Antibody recognition of a DUF982 domain protein

The target is a DUF982 domain-containing protein from the bacterial family Phyllobacteriaceae, and the binder is an antibody Fv.

Target sequence: MYAAQFALPVRLIMRTGEPVTEIYSAEEALDLLMAWPTQEGPIFNRALESCLAASAEPMLAEDARRYFVAFANASGLMARDVPLDSLYENGELKPLYR

Starting Fv: VH: QVQLVQSGAEVKKPGSSVKVSCKASGGRLKFYNISWVRQAPGQGLEWMGWIYPLIGNTNYAQKFQGRVIITADESSNTAYMELNSLKSEDTAVYYCAKDASVDVIDGKLEFILALEIWGQGTMVTVSS VL: DIVLTQTPLSLPVSLGDQASISCRSSQSLLHSDGNTYLHWYLQKPGQSPKLLIYKVSNRASGVPDRFSGSGSGTDFTLKISRVEAEDLGVYFCSQADDNDRRTFGAGTKLELK

The two are predicted to dock like this:
């Protein structure tokens, strides 16, 4: 079990039609980033940097989660059927957009 | 604390190449990125590019694209900058620097994106 | 690339003077993440540059409080409230942009009259 656990996993679809992949920690997110085929651009870099920092300082896990989610969104990986828990940010319900 | 120690001064002829090393101590290169910056005599600072040693990806300034190659070797904890097709205007001090990506401020992660720790510099002289 | 224009290029002072150095960018430095990655470095004679101020107004570790940074958008200022001998050298502004590239100003030499 990794030390930099996320409060809520990040839910990804790695390939169309495959089961959801759940990422539970900054260390697991880092593993994905290290294997990613296009390792470039500021969104990738911030995800890499934050997950690397969190792997050394687990208190940064939730910050790293935010940047990793941004990467996943930009890469089209986020699962469309998100659990209700993913509507929360830092324990608070996110504003709903019209 | 991380320290960066660079290789010694070099004298080169036009048309040749130079490869400058930057060895880290007090920490592992894989935990941060390394920028290269040069300074011609009496001139300002010029950013050349950076590398994330953990994965080996690079970003080069457009001026140096095609002439510069930045690499890193995890086993020796050393980054390298190679500049090809040298000209007299490439005479400069070449610095490596730890590019400070993050810090923790008030319990929150903050991106800094500044050159926090610099090597001592390597003089490269290009003359015929 | 973003161009940073520093003024003055040379700033003669007496010890104890207040000093002010300007850095103007060719476009807004407001990053897409809401931060402004405008930094100041001091290069003392014969030394490597050292980080002085990061993200406009934050002093790096060990930097005295006589140094202050301010500004936004395209106009930034470094002030030294009371110049000391160890403050002499060349000051550079620098920025990190949305493409993770860096540029530097040409530098301002702080020197004795």

The site is mostly helical. It offers nonpolar side chains at M34, F44, L48, L52 and L60, alongside the polar N45 and the charged R46, E49 and D63, with Q39 in an adjoining loop. Binder residues are labelled VH or VL, unlabelled residues belong to the target, and numbering runs sequentially along each chain. All structures and outcomes here are computed predictions, plausible but untested by experiment. Each variant is built on and compared with the template, the best design so far, which is initially the starting Fv.

1. Given VH F111L/VL D98S, the model expects greatly diminished binding. In the template, the ring of VH F111 in CDR-H3 lies against R46, E49 and Y67, while VL D98 only grazes P42. The variant has no reliable pose. Leucine offers less flat surface than phenylalanine, which may matter, but the two mutations cannot be judged separately.

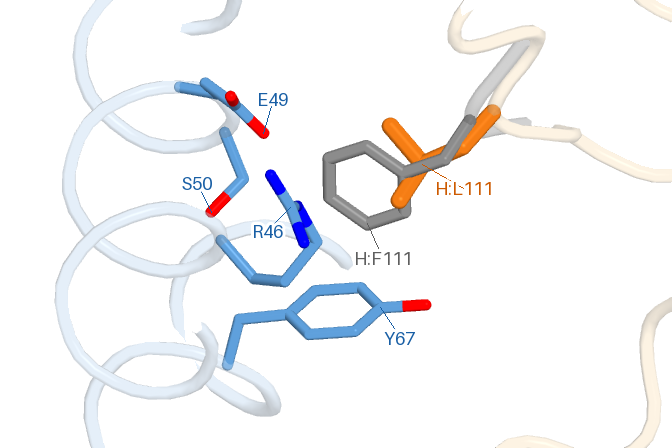
VH F111L, overlaid on the template pose near R46, E49, S50 and Y67, with the old side chain gray, the new one orange and target residues blue. In every panel, a dashed line is a polar contact in that particular model; the text goes by what most predictions agree on, which may be fewer bonds.

2. With VH Y32W/VL D100N, predicted binding drops sharply. VH Y32 has no consistent target contact, whereas VL D100 in CDR-L3 rests on P42, hydrogen-bonds to N45 and forms a salt bridge with R46. Asparagine keeps the shape but removes the charge, a plausible reason why the model finds no dependable arrangement, although the bulkier tryptophan may contribute.

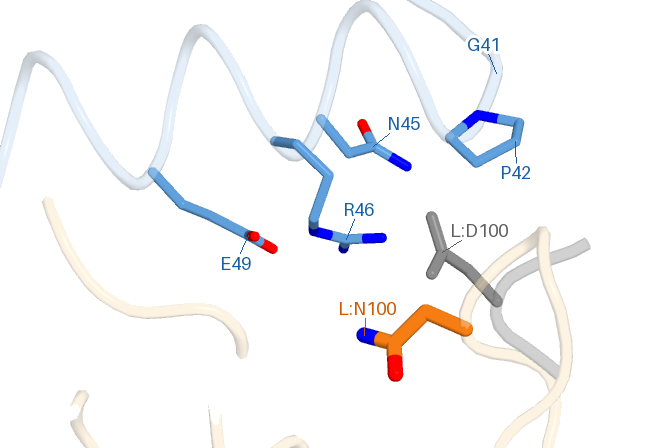
VL D100N, overlaid on the template pose beside G41, P42, N45, R46 and E49.

3. Carrying VH Y32Q/VH L109N/VL D100I, the binder is expected to attach far less firmly, and its placement becomes uncertain. Besides altering the noncontacting VH Y32, the variant disturbs two interface positions. VH L109, which nestles against S50, L60 and D63, turns polar, while isoleucine at VL 100 can supply neither the side-chain hydrogen bond nor the salt bridge.

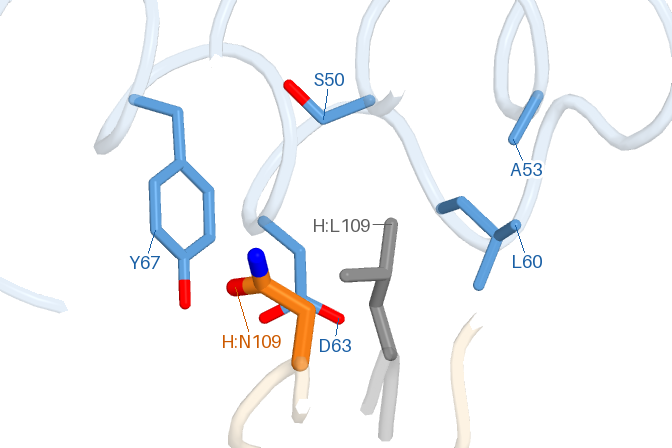
VH L109N, overlaid on the template pose among S50, A53, L60, D63 and Y67.

4. The VH L54P/VH L113Y variant is predicted to bind much less tightly than the template. VH L54 in CDR-H2 covers M34 and L52, and VH L113 leans on R46. Proline could distort its loop and tyrosine could crowd the arginine, but without a trustworthy pose both explanations are conjecture.

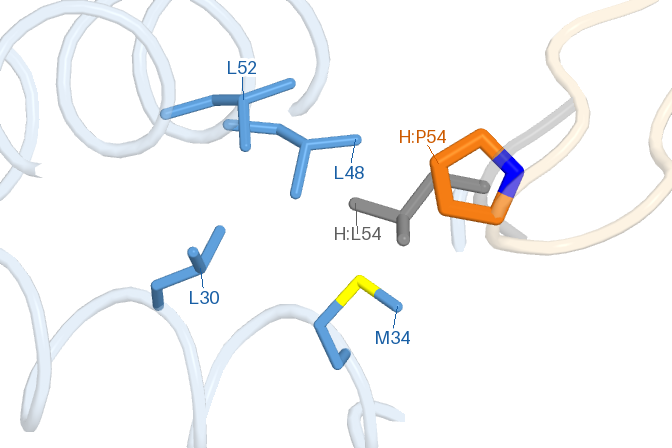
VH L54P with target residues L30, M34, L48 and L52.

5. For VH Y52T/VH L113I, the model anticipates diminished binding. VH Y52 spans N45, L48 and E49 and hydrogen-bonds to E49; the short threonine merely brushes L48. Isoleucine at VH 113 likewise retains little contact with R46. VH N33 picks up a hydrogen bond to E49 and VH N57 settles against Q39, but these apparently fail to repay the lost packing.

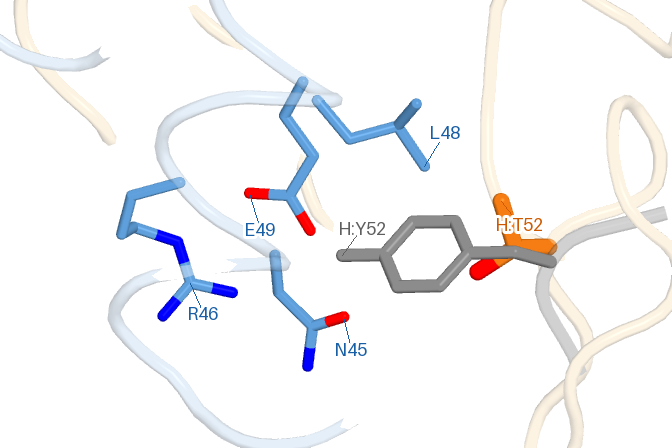
VH Y52T with target residues N45, R46, L48 and E49.

6. With VH F111L/VL H31D, computed binding falls steeply and no clear pose emerges. VL H31 in CDR-L1 has no persistent contact in this template, so suspicion falls again on removing the ring beside R46, E49 and Y67. The added negative charge remains a possible contributor.

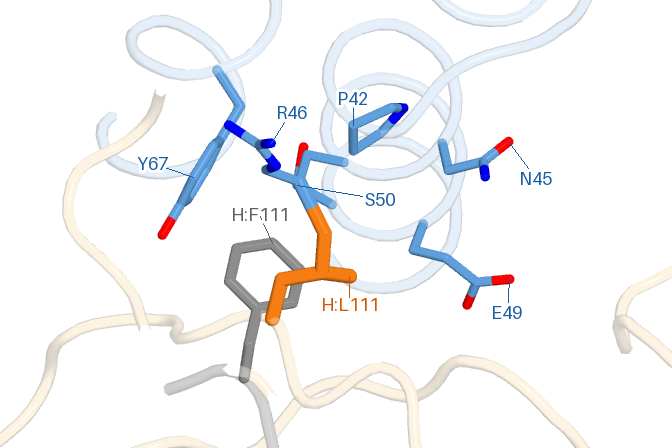
VH F111L with target residues P42, N45, R46, E49, S50 and Y67.

7. Bearing VH N33L/VH Y52N/VH F111M, the Fv is predicted to hold the target far less firmly. All three positions border E49, VH N33 only lightly. Two aromatic rings disappear and a polar neighbour of the carboxylate becomes nonpolar, which may together explain why the model cannot place the Fv with confidence.

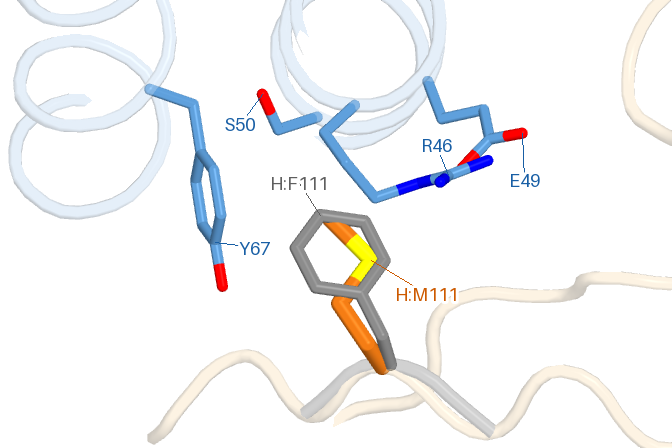
VH F111M with target residues R46, E49, S50 and Y67.

8. The VH K30R/VH G107S variant is predicted to bind more tightly and becomes the template. Arginine at VH 30 keeps the positive charge and, like lysine, only skims L52. Serine at VH 107 adds a faint contact with M59 to the existing one with D63. These marginal contacts do not explain the gain.

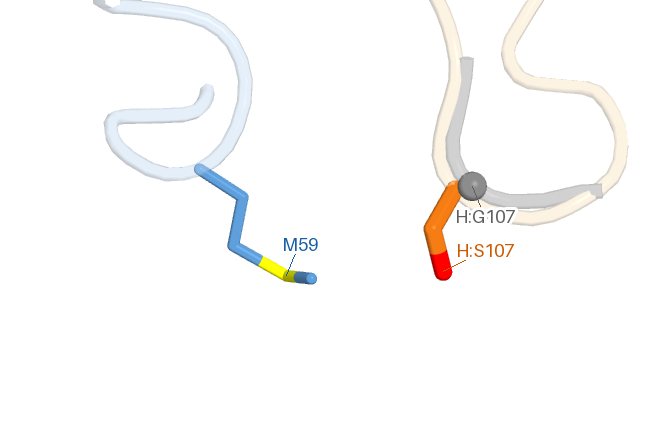
VH G107S beside target residue M59.

9. Given VH F111V/VL D98S/VL D100G, the model expects greatly weakened binding and offers no credible pose. VL D98 is peripheral, but the other mutations strip R46 of both its aromatic neighbour and its salt-bridge partner. Valine has little reach, and glycine has no side chain to present to P42 or N45.

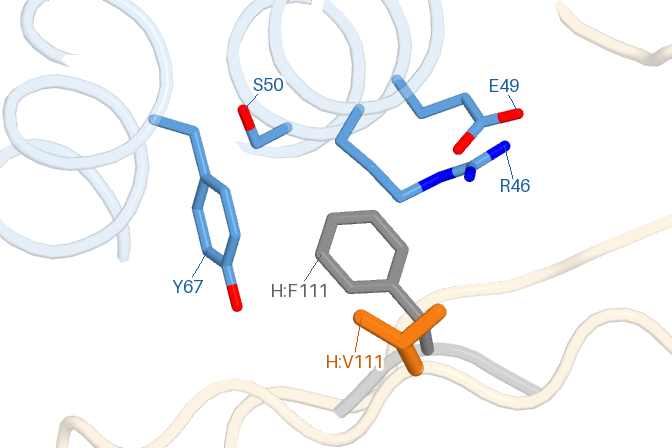
VH F111V, overlaid on the template pose near R46, E49, S50 and Y67.

10. With VH L54I/VH S107G/VL A96M, predicted binding rises, and this variant becomes the template. Isoleucine preserves the nonpolar contact with M34 and L52. VH 107 returns to glycine and gives up its brush with M59, while methionine at VL 96 just reaches R46. Elsewhere, VL H31 gains a backbone hydrogen bond to the terminal R98, and VL D100 now lies near the like-charged E49. The added contacts may outweigh that repulsion, but no single mutation can be credited.

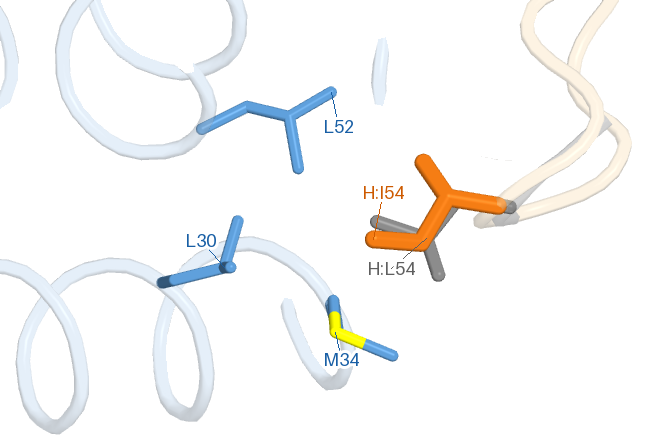
VH L54I with target residues L30, M34 and L52.

11. Carrying VH F31L/VH Y52F/VL D100S, the binder is expected to attach much less firmly, with no well-defined pose. The variant removes the VH F31 ring from L52, the VH Y52 hydroxyl from E49 and the VL D100 charge from R46. Any relief of repulsion with E49 appears insufficient to offset these changes.

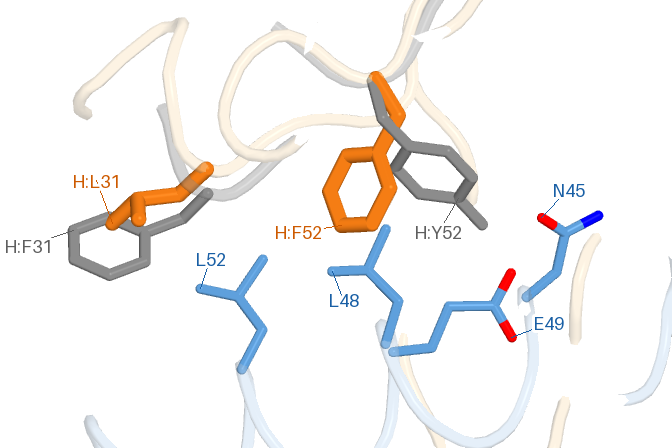
VH Y52F and VH F31L, overlaid on the template pose near N45, L48, E49 and L52.

12. The VH F111P/VL L30R variant is predicted to bind far less tightly than the template. Proline still meets R46 but loses Y67. VL L30 lies against R98 and forms a backbone hydrogen bond with it; arginine makes no lasting contact, perhaps because the like charges repel. VL H31 and VL S32 also release R98. In CDR-H3, VH V104 leaves L60 and VH K108 approaches the like-charged R66, though VH L109 gains backbone hydrogen bonds to R66 and Y67.

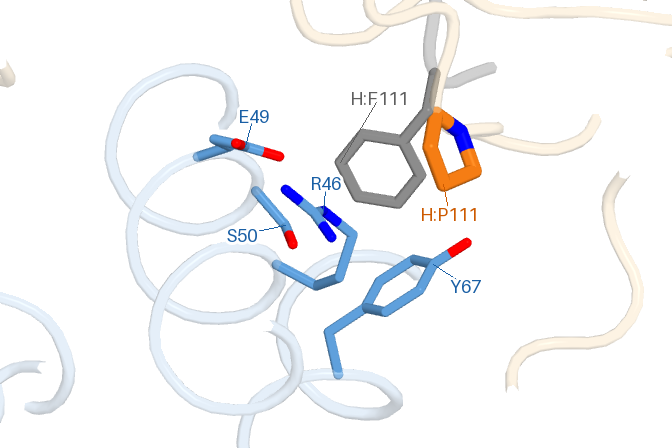
VH F111P with target residues R46, E49, S50 and Y67.

13. For VH I55S/VL M96Q, the model anticipates greatly diminished binding. VH I55 fits among M34, Q39, F44 and L48. Serine trades that packing for a hydrogen bond to Q39, and neighbouring VH I54 loses L52, despite new contacts from VH N57 to Q39 and VH S101 to E49. Glutamine at VL 96 grazes R46 much as methionine does, so the uncovered hydrophobic patch is the likelier cause.

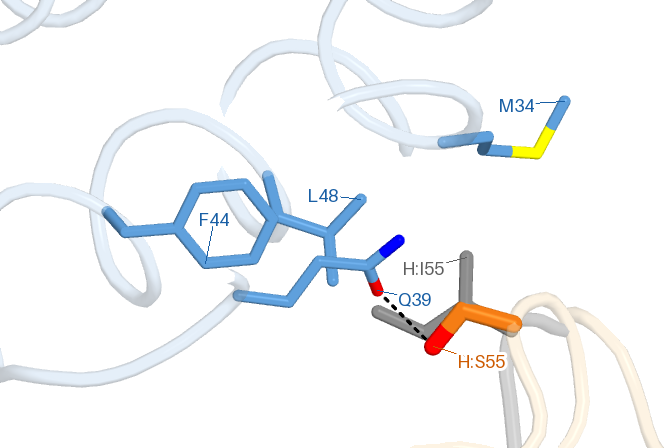
VH I55S with target residues M34, Q39, F44 and L48.

14. With VH R30V/VL H31S/VL S32Y, computed binding goes down sharply. Valine loses the light touch of VH R30 on M34 and L52. Serine at VL 31 gives up both P42 and R98. Tyrosine at VL 32 contacts P42 and I43 and hydrogen-bonds to the P42 backbone, but the backbone-to-backbone bond with R98 disappears. VL L30 lets go too, suggesting that the new contacts are a poor exchange for the hold of CDR-L1 on the terminus.

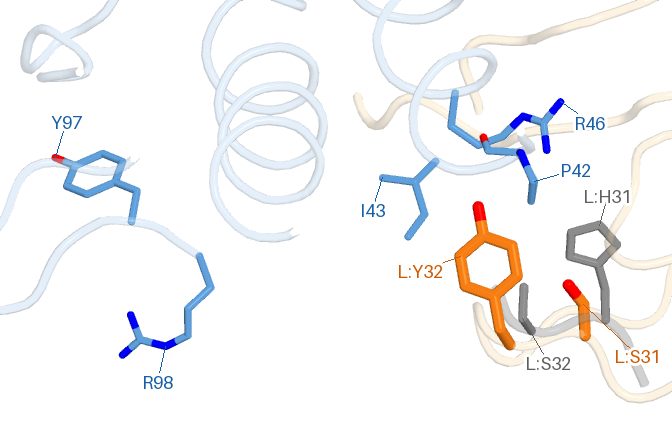
VL S32Y and VL H31S with target residues P42, I43, R46, Y97 and R98.

15. Bearing VH R30L/VH F111M, the Fv is predicted to attach far less firmly and cannot be positioned reliably. Flexible methionine may be an inferior substitute for the ring against R46 and Y67. Leucine also removes a charge at the rim near M34 and L52, so responsibility remains unresolved.

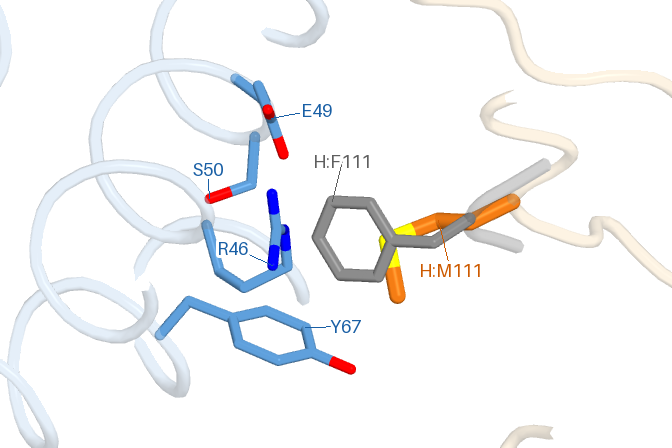
VH F111M, overlaid on the template pose near R46, E49, S50 and Y67.

16. The VH R30P/VH N57I/VL D100E variant is expected to bind much less tightly than the template, and its pose is undetermined. Proline constrains CDR-H1, and isoleucine lacks the amide with which VH N57 hydrogen-bonds to the Q39 backbone. Glutamate keeps the charge at VL 100, but its extra length may fit poorly among N45, R46 and E49.

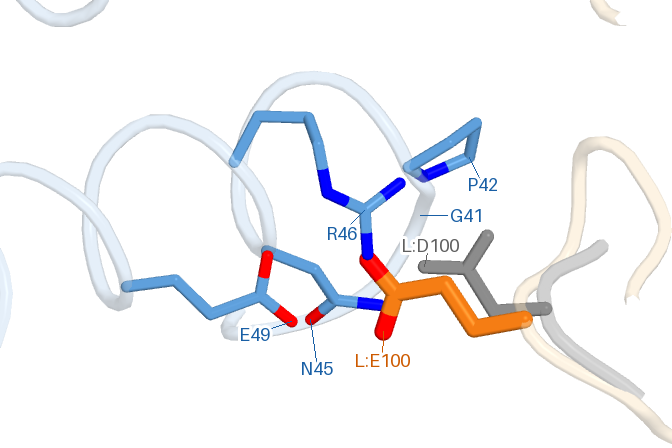
VL D100E, overlaid on the template pose beside G41, P42, N45, R46 and E49.

17. Given VH Y52F/VH F111L, the model expects diminished binding. Phenylalanine at VH 52 lies along N45, L48 and E49 but cannot hydrogen-bond to E49, which now has the like-charged VH D99 nearby. Leucine at VH 111 still reaches R46 and Y67, so the ring is not indispensable for those contacts. VL L30 and VL H31 also lose R98, a distant effect that the local changes do not readily explain.

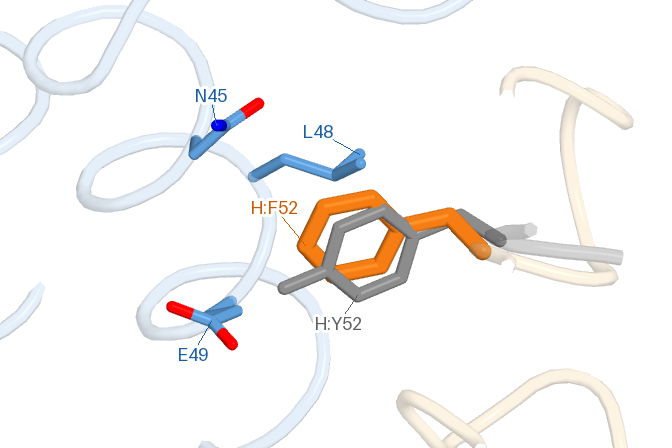
VH Y52F with target residues N45, L48 and E49.

The best design is variant 10, which carries VH K30R/VH L54I/VL A96M relative to the start. Its interface is modelled with confidence, and its predicted binding is far stronger than that of the starting Fv.

Final Fv: VH: QVQLVQSGAEVKKPGSSVKVSCKASGGRLRFYNISWVRQAPGQGLEWMGWIYPIIGNTNYAQKFQGRVIITADESSNTAYMELNSLKSEDTAVYYCAKDASVDVIDGKLEFILALEIWGQGTMVTVSS VL: DIVLTQTPLSLPVSLGDQASISCRSSQSLLHSDGNTYLHWYLQKPGQSPKLLIYKVSNRASGVPDRFSGSGSGTDFTLKISRVEAEDLGVYFCSQMDDNDRRTFGAGTKLELK

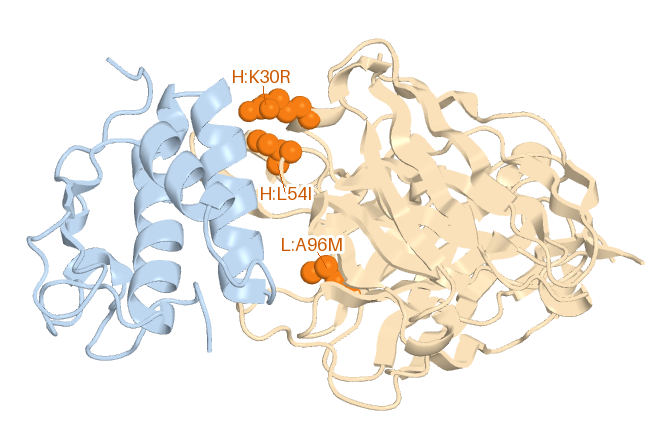
The final complex, with the target pale blue, the binder pale orange and the side chains at VH K30R, VH L54I and VL A96M as orange spheres.

The predictions favor nonpolar cover over the target's hydrophobic patches: VH F31 on L52, VH I54 on M34 and L52, VH I55 among M34, F44 and L48, and VH V104 and VH L109 on L60. The polar centre appears to want tyrosine at VH 52 for E49, phenylalanine at VH 111 against R46 and Y67, and aspartate at VL 100 for N45 and R46. At the edges, the favored design has VH N57 bonded to the Q39 backbone and VL L30, VL H31 and VL S32 holding R98, and it retains arginine at VH 30 and methionine at VL 96.

Because mutations are always combined, these preferences are inferences. The predictions argue against shrinking the central aromatics, replacing VL D100 even conservatively, putting small polar groups on the hydrophobic patches, introducing proline into the contact loops, or giving up the hold on R98.